# Side-chain preferences of a minibinder against a gp6-like connector protein

The target is a phage gp6-like head-tail connector protein from Neisseriales, or possibly one domain of it. The site is formed by several helices and a long loop near the C-terminus, and it mixes nonpolar residues with charged ones, many of them arginines.

Target sequence: MPAVVTQRSAAAVLTLGEIKQQCRIDPDITDEDVLLAQIERAAVKSAEARIGGPVLDAVCTDTLDAWPSLPWLHLGIAGAREVTGVTVRQAGQRQPVALSAFHVAADGRLLCLKPRNGWPPVDREPGAIEISYLAGFGASPDAVPDDLRQWLRFRVATLYAYREEISSGNAVELPGCVVDSLISHYRPDGVAL

The starting design is a 63-residue minibinder that faces the site mainly with three β-strands and the loop between the first two.

Starting sequence: GLSVDEVKNLDLSDVSYVEYLDIFNGIVEVLFRANGKQYFVDFHKSDEDKAEELAEELNSKIR

Structure prediction before any mutation:
Amino acid sequence: MPAVVTQRSAAAVLTLGEIKQQCRIDPDITDEDVLLAQIERAAVKSAEARIGGPVLDAVCTDTLDAWPSLPWLHLGIAGAREVTGVTVRQAGQRQPVALSAFHVAADGRLLCLKPRNGWPPVDREPGAIEISYLAGFGASPDAVPDDLRQWLRFRVATLYAYREEISSGNAVELPGCVVDSLISHYRPDGVAL
Amino acid sequence: GLSVDEVKNLDLSDVSYVEYLDIFNGIVEVLFRANGKQYFVDFHKSDEDKAEELAEELNSKIR
């Protein structure tokens, strides 16, 4: 079942100051600020794959062709905190479903959606159901857990240290780091990615 | 991360997900979980054919 981030935060998780400290760059040197920002974005992308969801709060959408036969379903992106909308195709039109038709409960880092009085009727067609929700640790970098922040610091340093080898076009093996598995516990089994 | 040869030595009977990531400036990453443990292999973009082959092989093992 497709689950996608439809609106991402533009905010950095690590500041340029934090990145420069980690990479041992004089804070007054600004020559590489664009490169460092790109490295931060790459590190966050790598973290999001490892945790199965966005780091900072994002709008996510799951698209289903039909309701499951079971009287519950898990949303596909980890860190989901709040269902914000449900729409279904019915009678040739996409119509909202009142959120009061559902009960929402956490199951670890996944949200579970349950109908209160059976699943709403829906036309048989691809993409008939859309579920919109908020996922992430919070809107602010301050909400990001310390272990994830530490992983990001190490990842940034690794990408920075090997920046010349990467740009040369030759084969590159990036070394493993001591924290390779530090954040793998955030990704639940059964994420629909 | 692992080398491709080290991946060949893993128990791949229970692969739960495979991610193919185009990351920073010519790095491609294959991230996967096998038998409850997360692994990854990084490739330079010039070796992306090898990355695609590894990802296809790992995806063929997902239940």

All structures here are models, and every gain, loss or tie in binding is computed rather than measured. Each trial makes substitutions in the current lead, the best design up to that point, and is compared with it.

## The face of the binder's sheet

Trial 1 changes phenylalanine 40 to tyrosine in the third strand. Against the target, this variant is predicted to perform about on par with the current lead. Phe40 rests against the target's Asp180, and tyrosine keeps that contact while adding a hydrogen bond to it. The bond may do little more than replace those both groups would make with water. The substitution is not kept.

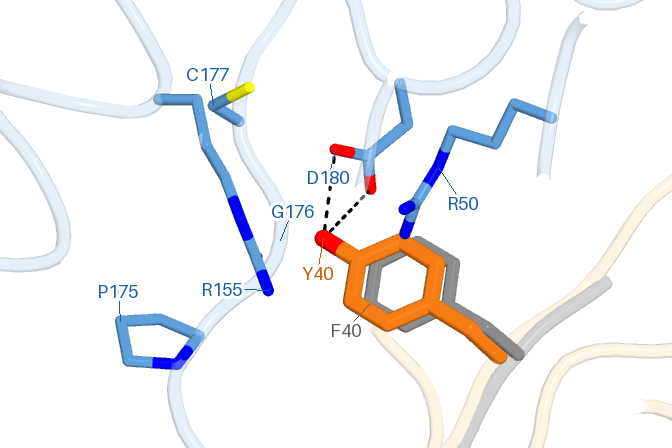
Phenylalanine 40 to tyrosine near the target's Arg50, Arg155 and Asp180, with the old side chain in gray, the new one in orange and target residues in blue. Only one of the repeated predictions is pictured each time, with dashes for its possible hydrogen bonds; the description keeps to bonds found in a majority of the models.

Trial 2 changes isoleucine 23 to tyrosine in the loop and phenylalanine 43 to serine in the third strand. We would expect this variant to bind more weakly than the current lead. Ile23 only grazes the target's Ser46 and Arg155, and Phe43 only grazes its Val172. The variant cannot be placed reliably on the target, and such light original contacts do not explain why. Neither substitution is kept.

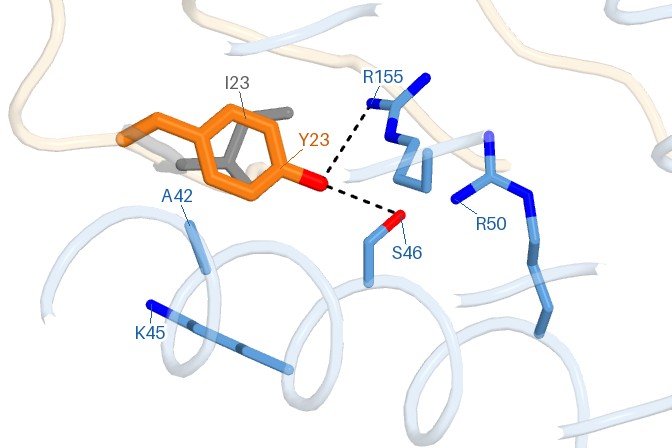
Isoleucine 23 to tyrosine near the target's Ala42, Lys45, Ser46 and Arg155.

Trial 3 changes glutamate 29 to arginine in the second strand and histidine 44 to phenylalanine in the third. In the model, the pair makes the binder less sticky toward the target. Glu29 forms salt bridges with the target's Arg50 and Arg155, while His44 lies along target residues Gly169 to Ala171 and hydrogen-bonds to the Asn170 backbone. The variant has no dependable bound arrangement and is dropped. A positive charge beside two arginines is a plausible cause, although phenylalanine also gives up the histidine's hydrogen bond.

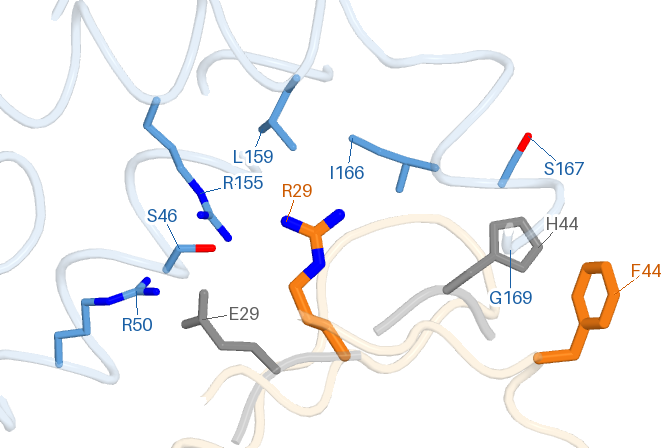
Glutamate 29 to arginine and histidine 44 to phenylalanine, with the target's Arg50, Arg155, Ile166 and Gly169.

Trial 4 changes leucine 31 to aspartate in the second strand. The variant is predicted to perform worse than the current lead. Leu31 sits against the target's Ala49 and Arg50, and with aspartate the binder's placement becomes uncertain. Arginine has a long hydrocarbon stem as well as a charged tip, so this spot may need nonpolar cover more than an opposite charge. Leucine stays.

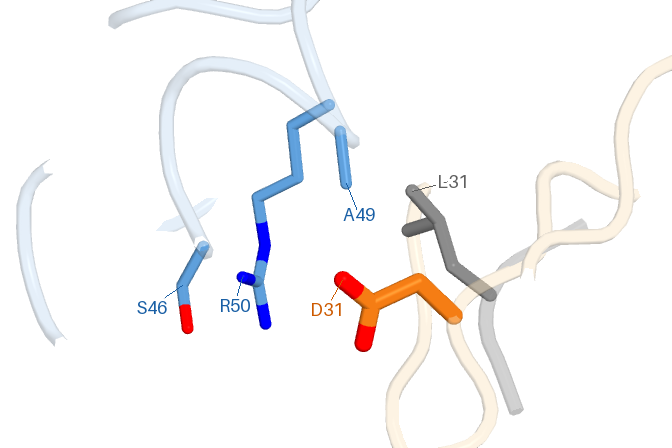
Leucine 31 to aspartate beside the target's Ser46, Ala49 and Arg50.

Trial 5 changes isoleucine 27 to glutamine and glutamate 29 to methionine, both in the second strand. Binding is expected to be weaker than the current lead's. Ile27 makes nonpolar contact with the target's Ile166 and Leu174, which a polar amide should suit less well, and methionine cannot form the salt bridges of Glu29. No reliable complex emerges, and either substitution could be responsible. Both are discarded.

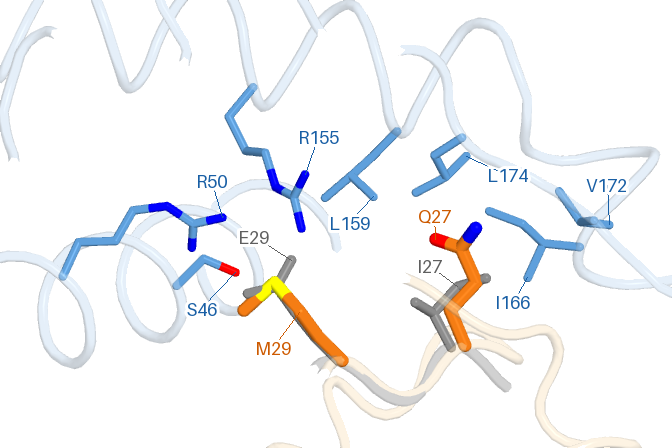
Isoleucine 27 to glutamine and glutamate 29 to methionine, overlaid on the earlier design's pose, with the target's Arg50, Arg155, Ile166 and Leu174.

Trial 6 changes leucine 31 to histidine. This substitution is modelled as making the binder less sticky, and again the bound arrangement is uncertain. A flat, polar ring probably covers the target's Ala49 and Arg50 less well than leucine does. Together with the aspartate result, this suggests a preference for an aliphatic side chain. The starting design remains the current lead.

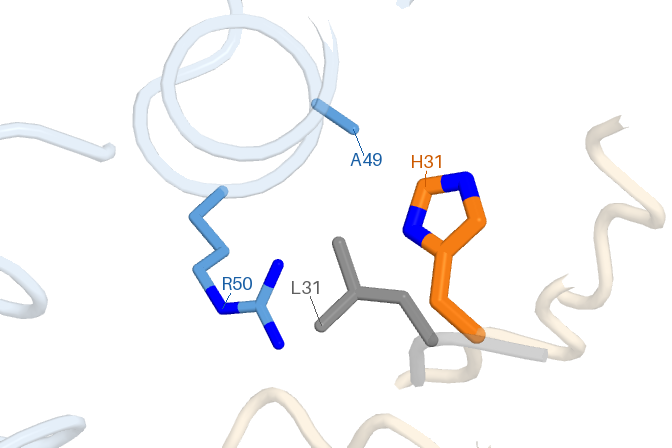
Leucine 31 to histidine beside the target's Ala49 and Arg50.

## The binder's loop and the adjoining strand

Trial 7 changes asparagine 25 to isoleucine in the loop. Against the target, the variant is predicted to perform better than the current lead. Asn25 touches the target's Ile166, whereas isoleucine settles against its Gln38, Ala42 and Leu159. The binder's neighboring residues rearrange: Phe24 leaves target residues Leu35, Ile39 and Ala42 for Lys45, Leu21 also reaches Lys45, and Ile23 meets Ala42. The gain plausibly comes from seating a branched hydrocarbon on a largely nonpolar patch between target helices. This variant becomes the current lead.

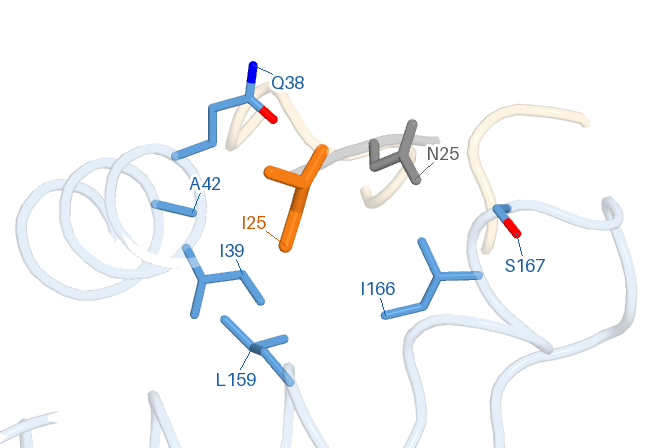
Asparagine 25 to isoleucine among the target's Gln38, Ala42, Leu159 and Ile166.

Trial 8 changes glutamate 29 to lysine. We would expect far weaker binding than the current lead's. The salt bridges to the target's Arg50 and Arg155 are no longer possible, and the model finds no convincing placement. Because the substitution is made alone, it shows that position 29 matters in its own right, probably because lysine turns attraction into repulsion. Glutamate stays.

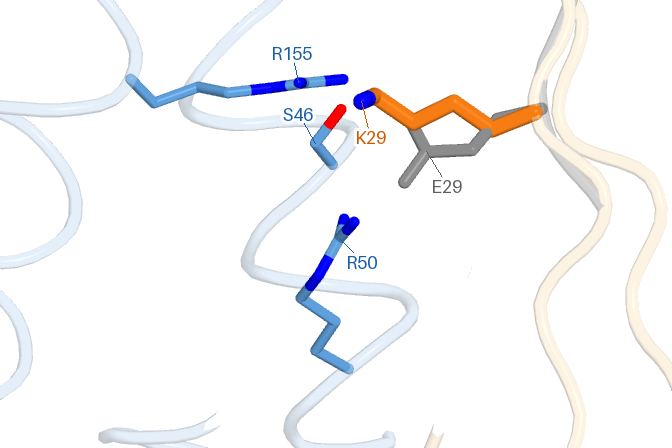
Glutamate 29 to lysine, overlaid on the earlier design's pose, with the target's Ser46, Arg50 and Arg155.

Trial 9 changes isoleucine 23 to leucine. In the model, this makes the binder stickier toward the target. The side chain moves from the target's Ala42 to its Lys45, which the binder's Leu21 and Phe24 release. Phe24 now lies on target residues Arg41 and Ala42, and the binder's Ile27 trades the target's Ile166 for Tyr162. The two isomers differ mainly in shape, so a better fit of the whole loop is the likely explanation. Leu23 is carried forward.

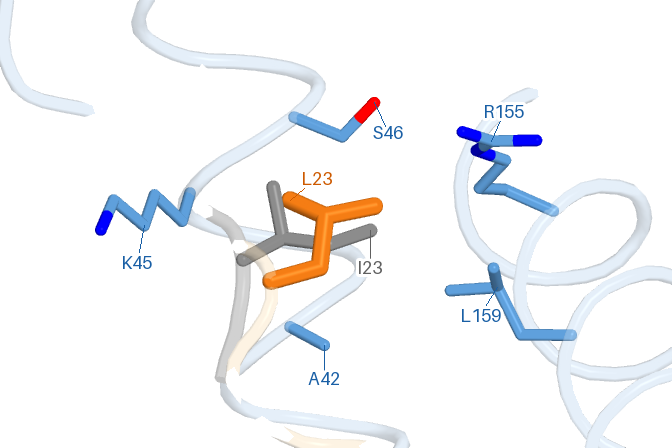
Isoleucine 23 to leucine near the target's Ala42, Lys45 and Ser46.

## The binder's first strand and N-terminal helix

Trial 10 changes tyrosine 17 to glutamate in the first strand. The variant is predicted to perform worse than the current lead. Tyr17 lies against the target's Arg187. Glutamate forms a salt bridge with that arginine, but the binder's Glu19 loses its own, and the binder's Arg33 ends up close to the like charge of Arg187. Binder residues Arg33 and Gln38 also lose hydrogen bonds to the target backbone at Ser184 and Arg50, respectively. The new ion pair appears to disrupt more than it adds, and it is not kept.

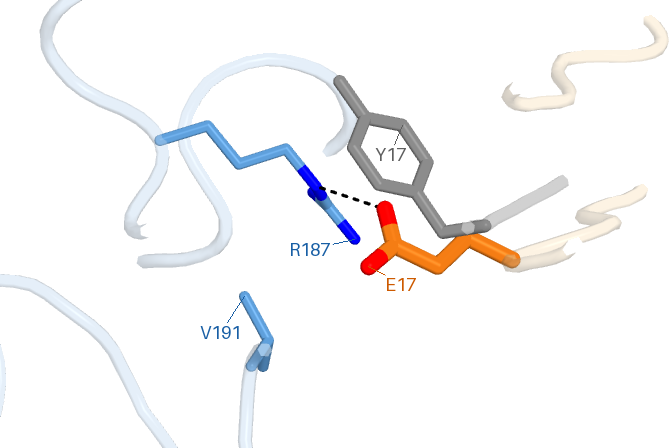
Tyrosine 17 to glutamate with the target's Arg187 and Val191.

Trial 11 changes valine 4 to isoleucine and aspartate 5 to glutamate in the first helix. Binding is expected to be stronger than the current lead's. Val4 just brushes the target's Glu173, while Asp5 and both new residues make no persistent contact, so the contacts do not explain the gain. Both new residues generally favor helices more than those they replace, which might steady this segment. The pair is carried forward.

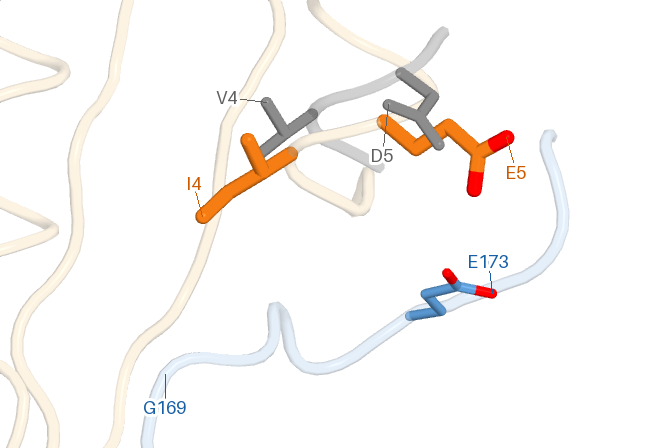
Valine 4 to isoleucine and aspartate 5 to glutamate, with the target's Gly169 and Glu173.

## The binder's loops and central strands

Trial 12 changes isoleucine 25 to arginine and aspartate 47 to serine, the latter in the loop after the third strand. The pair is modelled as making the binder far less sticky. Ile25 is by now seated against the target's Gln38, Ile39, Ala42 and Leu159, whereas arginine only skims its Leu35, Arg163 and Glu164. The binder's Leu23 and Phe24 also lose the target's Lys45 and Arg41, respectively. New contacts do not compensate, among them Ser47 with the target's Val172, where Asp47 had no lasting partner. Vacating the nonpolar patch is the likelier cause, although the substitutions are not tested separately. Neither is kept.

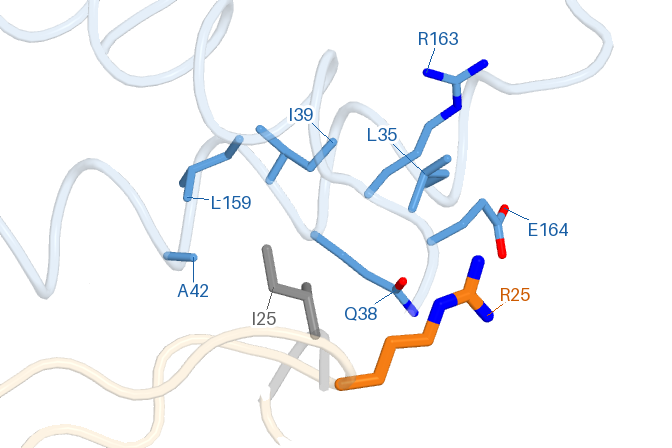
Isoleucine 25 to arginine among the target's Leu35, Ile39, Ala42, Leu159 and Arg163.

Trial 13 changes tyrosine 39 to glutamate and histidine 44 to proline, both in the third strand. The variant is predicted to perform far better than the current lead. Position 39 has no stable target contact before or after, and proline touches the target's Ile166 as histidine does in the current lead. The differences lie at the binder's N-terminus: Gly1 gains backbone-to-backbone hydrogen bonds with the target's Pro175 and Gly176, and Ile4 replaces Ser3 against the target's Glu173. Proline may stiffen the strand's end, or glutamate may complement the arginine-rich site from a distance, but neither can be credited alone. Both are carried forward.

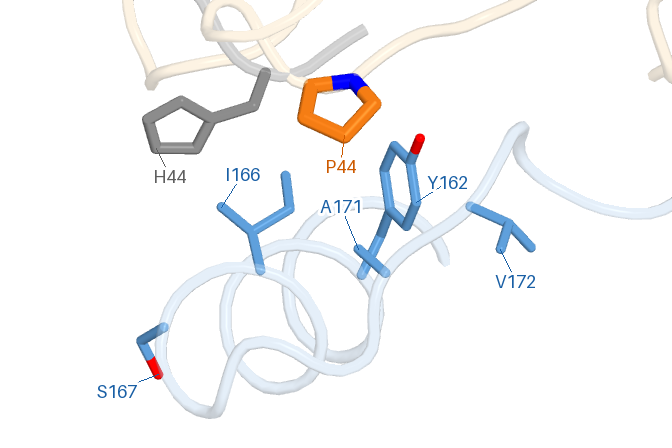
Histidine 44 to proline near the target's Tyr162, Ile166, Ala171 and Val172.

Trial 14 changes phenylalanine 24 to histidine and proline 44 to asparagine. We would expect weaker binding than the current lead's. Histidine exchanges packing on the target's Arg41 and Ala42 for a hydrogen bond to its Lys45. Asparagine, in place of proline's contact with the target's Ile166, hydrogen-bonds to the backbone of Ile166 and Asn170 and touches Gly169. Meanwhile, the binder's Gly1 loses its backbone bonds to target residues Leu174 to Gly176. The new polar contacts apparently fail to repay these losses, and the pair is dropped.

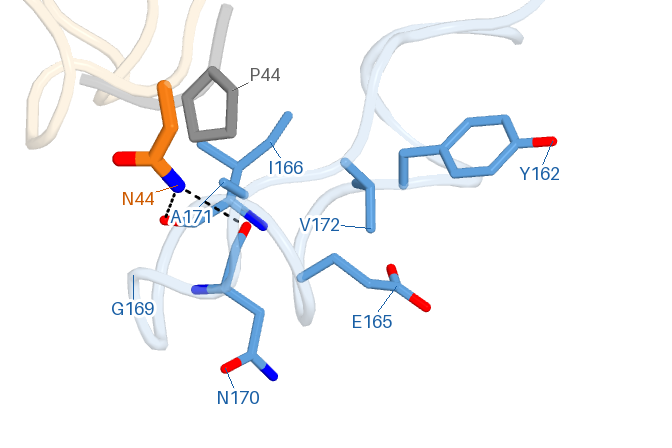
Proline 44 to asparagine near the target's Ile166, Gly169 and Asn170.

Trial 15 changes glutamate 29 to proline. In the model, this makes the binder far less sticky, and it cannot be positioned with confidence. In the current lead, Glu29 hydrogen-bonds to the target's Ser46 as well as pairing with its Arg50 and Arg155. Proline offers none of this and, lacking a backbone NH, may also distort the strand. Glutamate is retained.

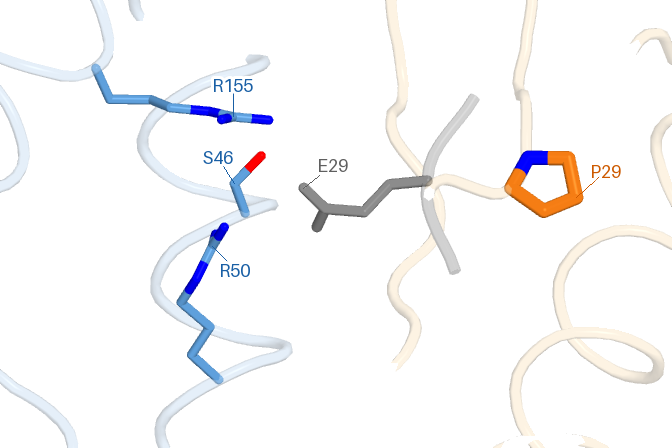
Glutamate 29 to proline with the target's Ser46, Arg50 and Arg155.

## The complete interface

The best design is the trial 13 variant, which is predicted to bind far better than the starting design and has a confidently modelled interface. It differs from the start at Ile4, Glu5, Leu23, Ile25, Glu39 and Pro44.

Final sequence: GLSIEEVKNLDLSDVSYVEYLDLFIGIVEVLFRANGKQEFVDFPKSDEDKAEELAEELNSKIR

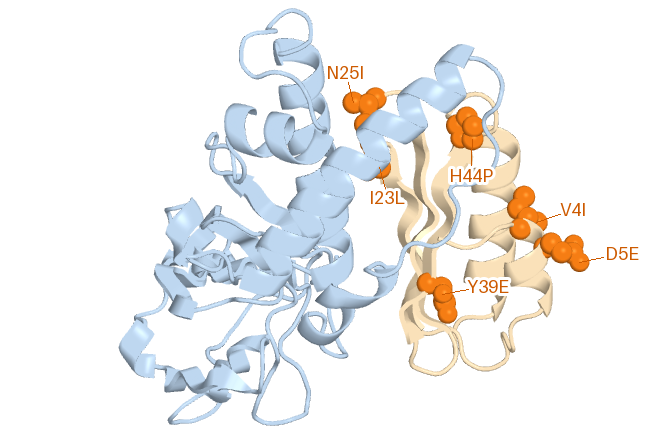
The whole final complex, with the target in pale blue, the binder in pale orange and side chains that differ from the start as orange spheres.

## What the target wants from a binder

The predictions favor an acidic side chain at binder position 29, facing the target's Arg50 and Arg155, since every variant lacking this glutamate fares worse. They favor aliphatic side chains at position 31, over the target's Ala49 and Arg50, and at position 25, on the patch around its Ile39, Ala42 and Leu159. Leucine is preferred to isoleucine at 23, tyrosine to glutamate at 17, and either phenylalanine or tyrosine serves at 40.

Nonpolar Phe24, Ile27 and Pro44 also line the binder's interface, though substitutions there are only tested in pairs. Likewise, Ile4 with Glu5 and Glu39 with Pro44 are supported only as pairs. In the final model, the binder's Glu19, Arg33 and Asp42 form salt bridges with the target's Arg187, Asp189 and Arg155, respectively, and Gly1 bonds to the target backbone from Leu174 to Gly176, but none of these positions is varied.

The predictions argue against a positive charge or proline at 29, polar residues at 25 or 31, and giving up established packing for a new hydrogen bond or salt bridge.